# Reading the interface between a minibinder and a MarR regulator

The surface this binder covers has two parts: a helical patch of leucine and isoleucine, and a loop tyrosine with charged residues nearby. It belongs to a MarR family transcriptional regulator from Gammaproteobacteria, and the 69-residue minibinder meets it with two helices. All structures and binding effects described here are computed, and none has been measured.

Target sequence: MTSPILSSELRRFIYTIDSIPELEAMLLLHQVLTQVWDENSIAKRLYVSNQDAAVMLQKIAAAGICRVVQEPSQGFIYHPASDELGELIDQLAIYYPRNLIEVTNMIHSKASSSSRVQQFADAFKFFKDK

Starting binder: SLEEVSRLYLRAQREVRRLRHELAEIKDEEARKKKKKELKAQEKYFEKVKEMLEKVEEEEREEEEEEEQ

Here is the predicted structure of the unmutated complex.
Amino acid sequence: MTSPILSSELRRFIYTIDSIPELEAMLLLHQVLTQVWDENSIAKRLYVSNQDAAVMLQKIAAAGICRVVQEPSQGFIYHPASDELGELIDQLAIYYPRNLIEVTNMIHSKASSSSRVQQFADAFKFFKDK
Amino acid sequence: SLEEVSRLYLRAQREVRRLRHELAEIKDEEARKKKKKELKAQEKYFEKVKEMLEKVEEEEREEEEEEEQ
Repeated sequence: MTSPILSSELRRFIYTIDSIPELEAMLLLHQVLTQVWDENSIAKRLYVSNQDAAVMLQKIAAAGICRVVQEPSQGFIYHPASDELGELIDQLAIYYPRNLIEVTNMIHSKASSSSRVQQFADAFKFFKDK
Repeated sequence: SLEEVSRLYLRAQREVRRLRHELAEIKDEEARKKKKKELKAQEKYFEKVKEMLEKVEEEEREEEEEEEQ
């Protein structure tokens, strides 16, 4: 089994993720490319509020990872806006299950310290590129 | 193995999240006290699994380094 090395791009991408449930929502969308998710189904699967699920899905869609659909049901379906973003989610799907502690620490650590301002800025520049 | 402990970690993490979610919706005081006790026990278990995972990850790294030498 080959695991990807934690590239600078993947590290920056992980730093844009606000919570473990948000990461899990991305991977649920990625797992079945034709599966439509909505706020209620995400909330039930991840044990978060419907409000939190809505915020997570809207953020994930705004990041270009999924899109809103009306058919076969109203919700969100995996749809990376570029090949590069799709490759990052592919890498995350492989990396996260084998590096649970490291990735969790990265996501949780950014929420607690002013020393992380530079890391946030770098991560946001990556995903704000047009 | 890393895979086995990783599955325990993910399951325990989800159980903590489930209990927190249920606690937030309980209004009855006695039911809240019972759920809160259940949550604290599950949080302690999750911390033990987290420590176990940290050790297994370190052991896997050391074994890989020895094989490379």

Each variant is made from the best design so far, called the working design, and is compared with it. Mutations always refer to the binder.

## The contact face and its surroundings

Binder Y9, on helix 1, rests against target L100 and I101. What does Y9N do?

Prediction: The variant is a far poorer predicted binder and is dropped. The calculation finds no reliable bound arrangement. Asparagine is short and polar, so it probably cannot cover these hydrophobic side chains as a tyrosine ring does.

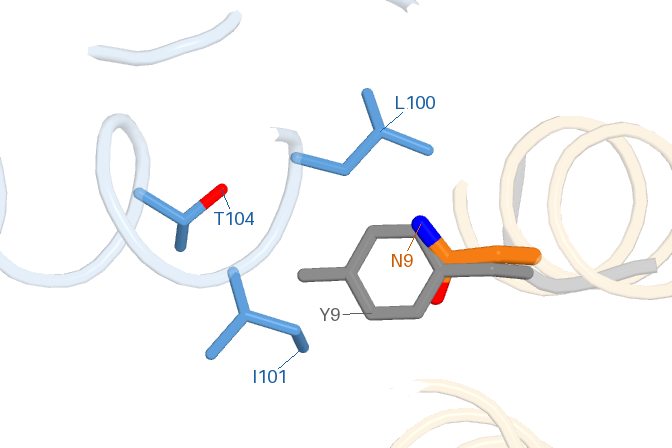
Y9N is overlaid on the earlier pose near target L100, I101 and T104, with the old side chain in gray, the new one in orange and target residues in blue. These views use one predicted model apiece and draw its polar contacts as dashes; only those that persist from model to model count as bonds in the text.

Binder Q42, on helix 2, has no consistent contact with the target. How does Q42M fare?

Prediction: The mutation is predicted to be neutral, and Q42 stays. Methionine does not engage the target either, so its hydrophobic side chain apparently has nothing there to cover.

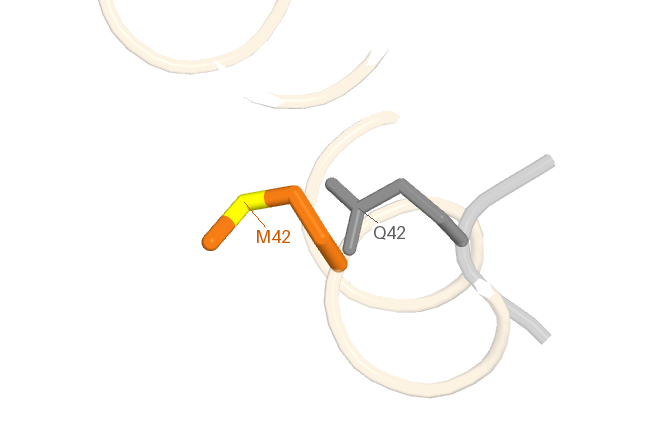
Q42M is shown with no target residue near enough to draw.

Binder H21, on helix 1, lies against target Y47. What follows from H21F?

Prediction: H21F is favored by the calculation and joins the working design. Phenylalanine touches the same tyrosine. The likely advantage is a larger, less polar ring, which costs less to remove from water and suits an aromatic neighbor.

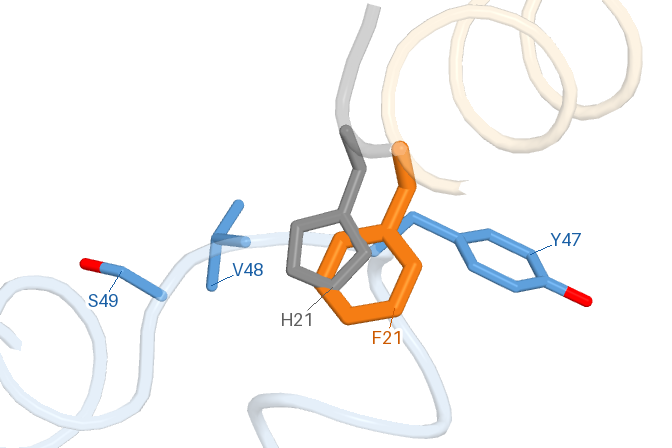
H21F is shown beside target Y47, V48 and S49.

Binder D28 sits in a loop and makes no lasting target contact. Does D28S matter?

Prediction: Predicted affinity is essentially unchanged, and D28 is retained. Serine also stays clear of the target, which suggests that this negative charge has little bearing on the interface.

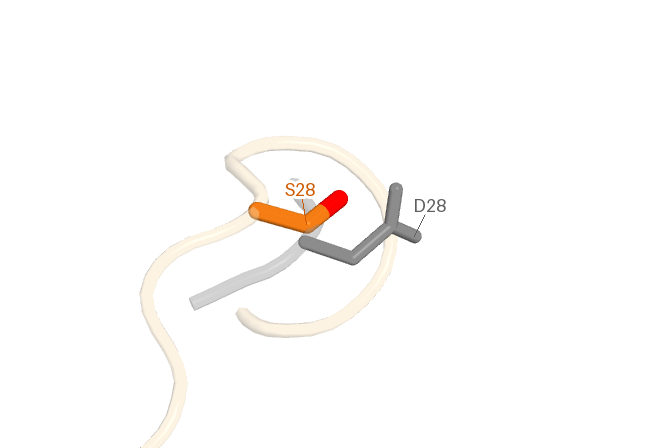
D28S is shown with no target residue in drawing range.

## Around target E24 and Y47

Binder R17, on helix 1, forms a salt bridge with target E24, hydrogen-bonds to the backbone of target L46 and leans on target Y47. Binder F21 touches that tyrosine too. What happens with R17L/F21Y?

Prediction: The pair is strongly disfavored by the calculation and is set aside. No dependable pose emerges. Leucine cannot supply arginine's charge or side-chain hydrogen bonds, a plausible cause, but the hydroxyl added at position 21 could also contribute.

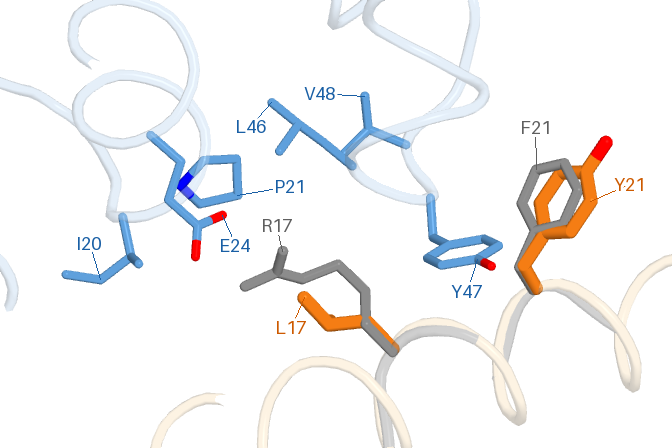
R17L/F21Y is overlaid on the earlier pose, with target I20, P21, E24, L46, Y47 and V48.

What about R17M alone, replacing the arginine that touches target E24, L46 and Y47 with a long, uncharged side chain?

Prediction: Predicted affinity is lower, so R17 remains. Methionine still lies against Y47, but the salt bridge and backbone hydrogen bond disappear. It seems to stand in for arginine's hydrocarbon stem while leaving the work of the charged tip undone.

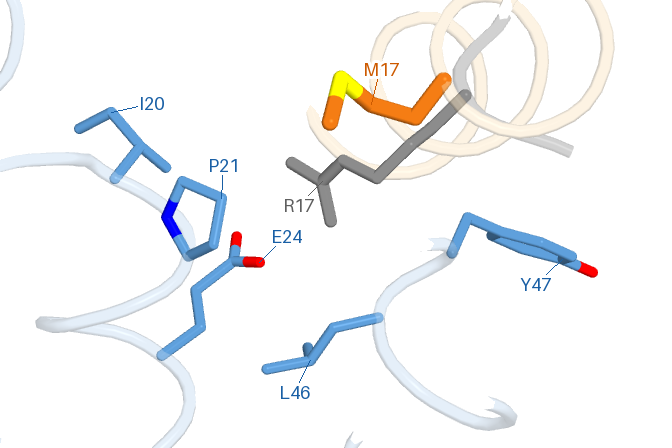
R17M is shown among target I20, P21, E24, L46 and Y47.

## The patch around target L100 and I101

Binder L53, on helix 2, nestles against target L100 and I101. What is the effect of L53E?

Prediction: This mutation is predicted to be very damaging and is not kept. Glutamate touches only L100, and binder E54 and E57 also lose their packing against I101. New contacts appear, from binder L10 to target Y96 and from binder E57 to target R98 and the N99 backbone, but they do not compensate. A charge is probably costly against this hydrophobic patch.

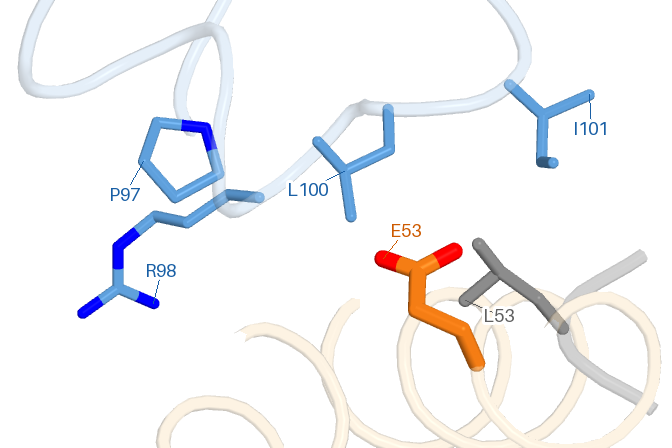
L53E is shown with target P97, R98, L100 and I101.

On helix 1, binder Y9 covers target L100 and I101, while binder L10 meets L100. How does Y9R/L10A compare?

Prediction: It is a much poorer predicted binder and is discarded. The binder cannot be placed with confidence. Arginine brings charge to a nonpolar surface and alanine removes most of leucine's bulk, so either could be responsible. The result fits the need for hydrophobic cover suggested by Y9N.

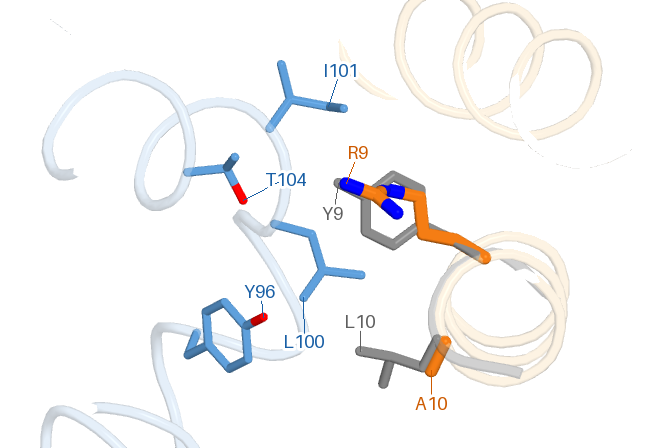
Y9R/L10A is overlaid on the earlier pose beside target Y96, L100, I101 and T104.

In the working design, binder E57 on helix 2 hydrogen-bonds to the backbone of target L100 and touches target I101. What does reversing its charge with E57R do?

Prediction: The calculation disfavors it, and E57 stays. Arginine hydrogen-bonds to target N99 in place of the old contacts, and binder Y9 no longer rests on I101. Glutamate can accept a hydrogen bond from a backbone NH, whereas arginine's side chain is a donor, which may explain the difference.

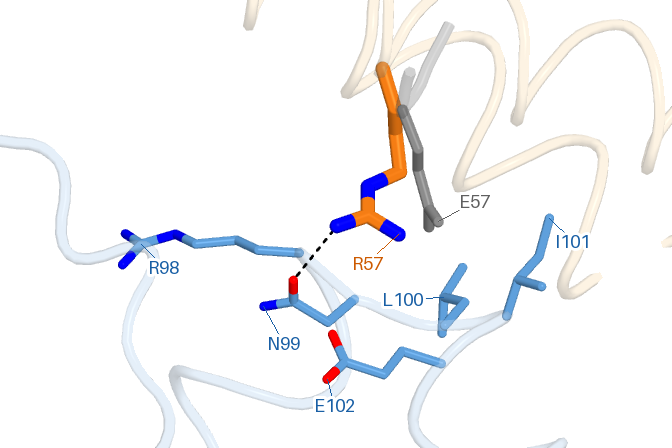
E57R is shown near target R98, N99, L100, I101 and E102.

Binder S6, early in helix 1, hydrogen-bonds to the backbone of target P97. Where does S6Y lead?

Prediction: Predicted affinity is far lower, and the variant is left behind. There is no credible bound pose to inspect. Serine sits close to the target backbone, so a tyrosine ring may simply be too large for the space.

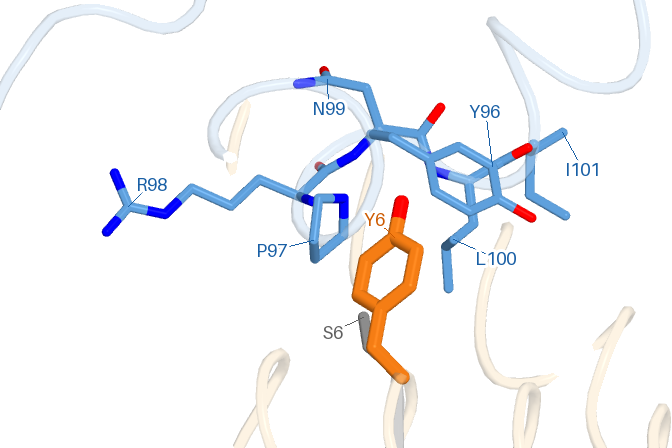
S6Y is overlaid on the earlier pose, with target Y96, P97, R98, N99, L100 and I101.

## Positions facing the tyrosine loop and the helical patch

Binder R14, on helix 1, touches target Y47 and in the starting model lies near the like charge of target R45. Binder E54, on helix 2, contacts target I101. What comes of R14Q/E54A?

Prediction: The pair is predicted to be tolerated, with no clear gain, and is not carried forward. Q14 keeps the Y47 contact and hydrogen-bonds to the R45 backbone. A54 only grazes I101, and binder Y9 loses its contact with that residue. Either both mutations matter little or their effects cancel.

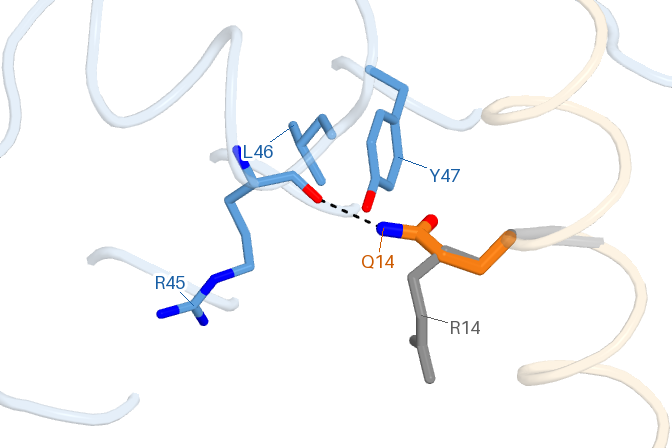
R14Q is shown with target R45, L46 and Y47, the old binder overlaid on the new pose.

Binder R18, on helix 1, lies against target Y47, while binder K55, on helix 2, has no regular target partner. How does R18K/K55V fare?

Prediction: The calculation rates it about level with the working design, which stays as it is. K18 still touches Y47, and V55 does not engage the target. Lysine shares arginine's long, flexible stem and positive charge, so it can plausibly do the same job.

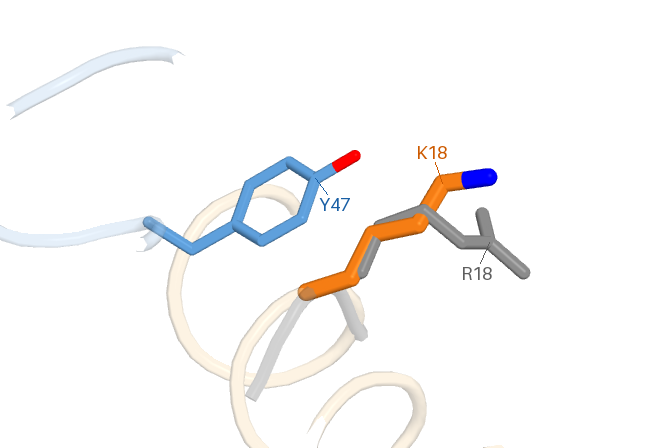
R18K is shown next to target Y47.

On helix 2, binder K50 just brushes target I101, and binder E57 both touches I101 and hydrogen-bonds to the target L100 backbone. What does K50Y/E57M bring?

Prediction: This variant is a poorer predicted binder and is not adopted. Both new side chains rest on I101, but the pose shifts, the backbone hydrogen bond is gone and binder Y9 loses touch with I101. The two effects cannot be separated, though losing that hydrogen bond is a feature shared with E57R.

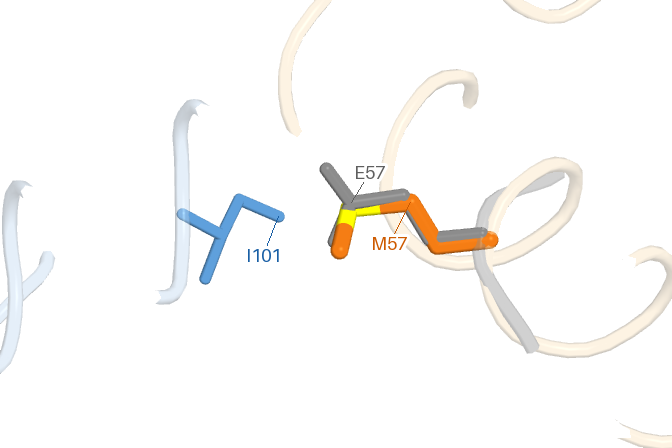
E57M is shown beside target I101, with the old binder overlaid on the new pose.

Binder S6 hydrogen-bonds to the target P97 backbone, and binder R14 leans on target Y47. What is the result of S6A/R14L?

Prediction: The pair is predicted to be advantageous, and both mutations join H21F in the working design. A6 lightly touches target P97 and L100, L14 fits against target L46 as well as Y47, and binder L10 gains a contact with target Y96.

Neither mutation can take the credit alone. Leucine may offer better hydrophobic cover than arginine or glutamine at position 14. At position 6, the hydrogen bond appears dispensable, which points to size as the trouble with S6Y.

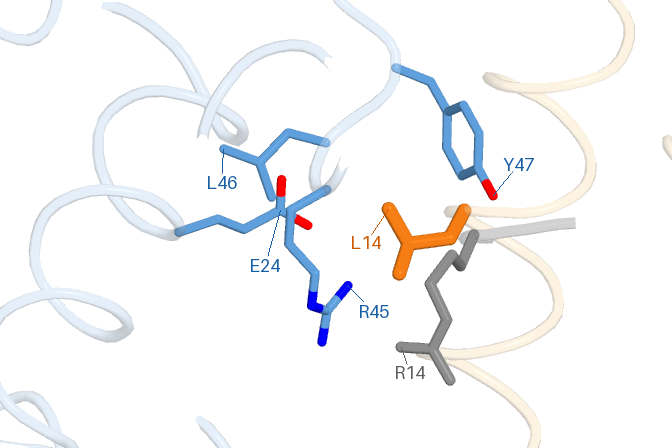
R14L is shown with target E24, R45, L46 and Y47.

## The middle of helix 1

Binder R18 lies against target Y47. How does the hydrophobic replacement R18I perform?

Prediction: It is heavily disfavored by the calculation, and R18 is kept. No trustworthy pose is found, so contacts cannot explain the drop. Since lysine was tolerated in an earlier variant, the position may need a long, flexible or positive side chain, and short, branched isoleucine is none of these.

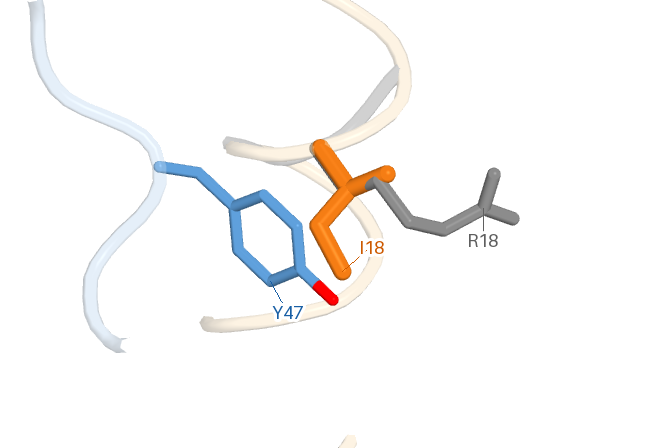
R18I is overlaid on the earlier pose next to target Y47.

Binder Q13 makes only glancing contact with target I20, E24 and Y96. What changes with Q13R?

Prediction: Predicted affinity is higher, and Q13R enters the working design. Arginine forms a salt bridge with E24 and hydrogen-bonds to target Y96 and T104. Elsewhere, binder E57 gains a hydrogen bond to the target I101 backbone, while binder L10 loses its contact with Y96 and binder K50 its contact with I101. Arginine's extra reach and charge probably let it engage polar groups that glutamine only approaches.

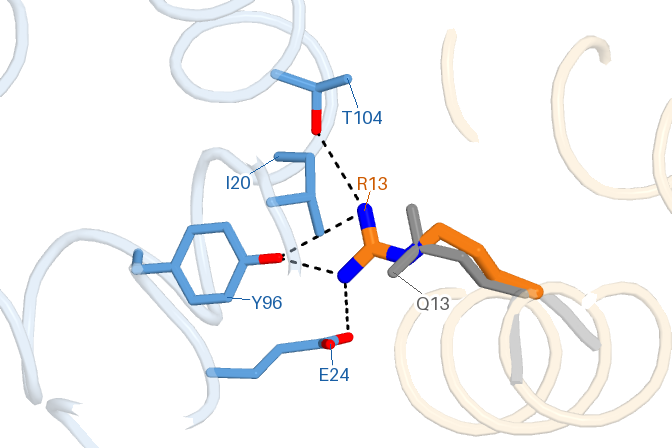
Q13R is shown among target I20, E24, Y96 and T104.

Binder R17 now shares target E24 with binder R13, and still hydrogen-bonds to the target L46 backbone and touches target Y47. What does R17N do in this setting?

Prediction: The mutation is predicted to be severely damaging, so R17 stays. The calculation settles on no convincing pose. Asparagine can form hydrogen bonds, but it lacks arginine's charge and the length that methionine preserved. R13 apparently cannot substitute for R17.

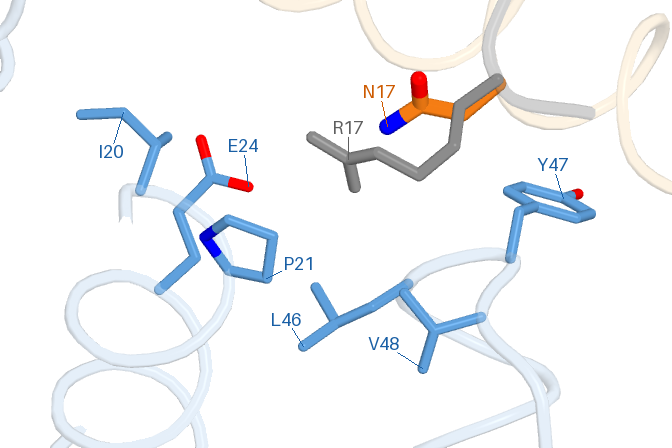
R17N is shown with target I20, P21, E24, L46, Y47 and V48.

## What this target wants from a binder

The best design carries S6A/Q13R/R14L/H21F. It is a far better predicted binder than the starting design, and its interface is modelled with confidence.

Final binder: SLEEVARLYLRARLEVRRLRFELAEIKDEEARKKKKKELKAQEKYFEKVKEMLEKVEEEEREEEEEEEQ

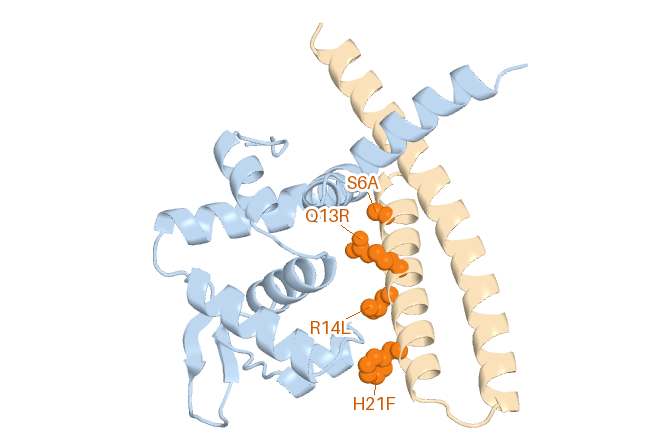
The final complex shows the target in pale blue and the binder in pale orange, with side chains that differ from the start as orange spheres.

Over target L100 and I101, the predictions favor substantial hydrophobic side chains, supplied by binder Y9, L10 and L53. Beside them, they favor glutamate at binder position 57, which hydrogen-bonds to the target backbone, and a small residue at position 6.

Around target E24, they favor arginine at binder positions 13 and 17. Both form salt bridges with it, while R13 also reaches target Y96 and T104, and R17 reaches the L46 backbone and Y47.

At the tyrosine loop, they favor phenylalanine at binder position 21, which touches target Y47 and V48 in the final model, and arginine or lysine at 18. Leucine at 14 also fits, although its predicted benefit appears only together with S6A.

The changes to avoid, according to the predictions, are small polar or charged residues at binder positions 9 and 53, bulk at 6, isoleucine at 18, and loss of R17 or E57. The mutations tried at positions 28, 42 and 55, which make no consistent target contact, bring no predicted gain.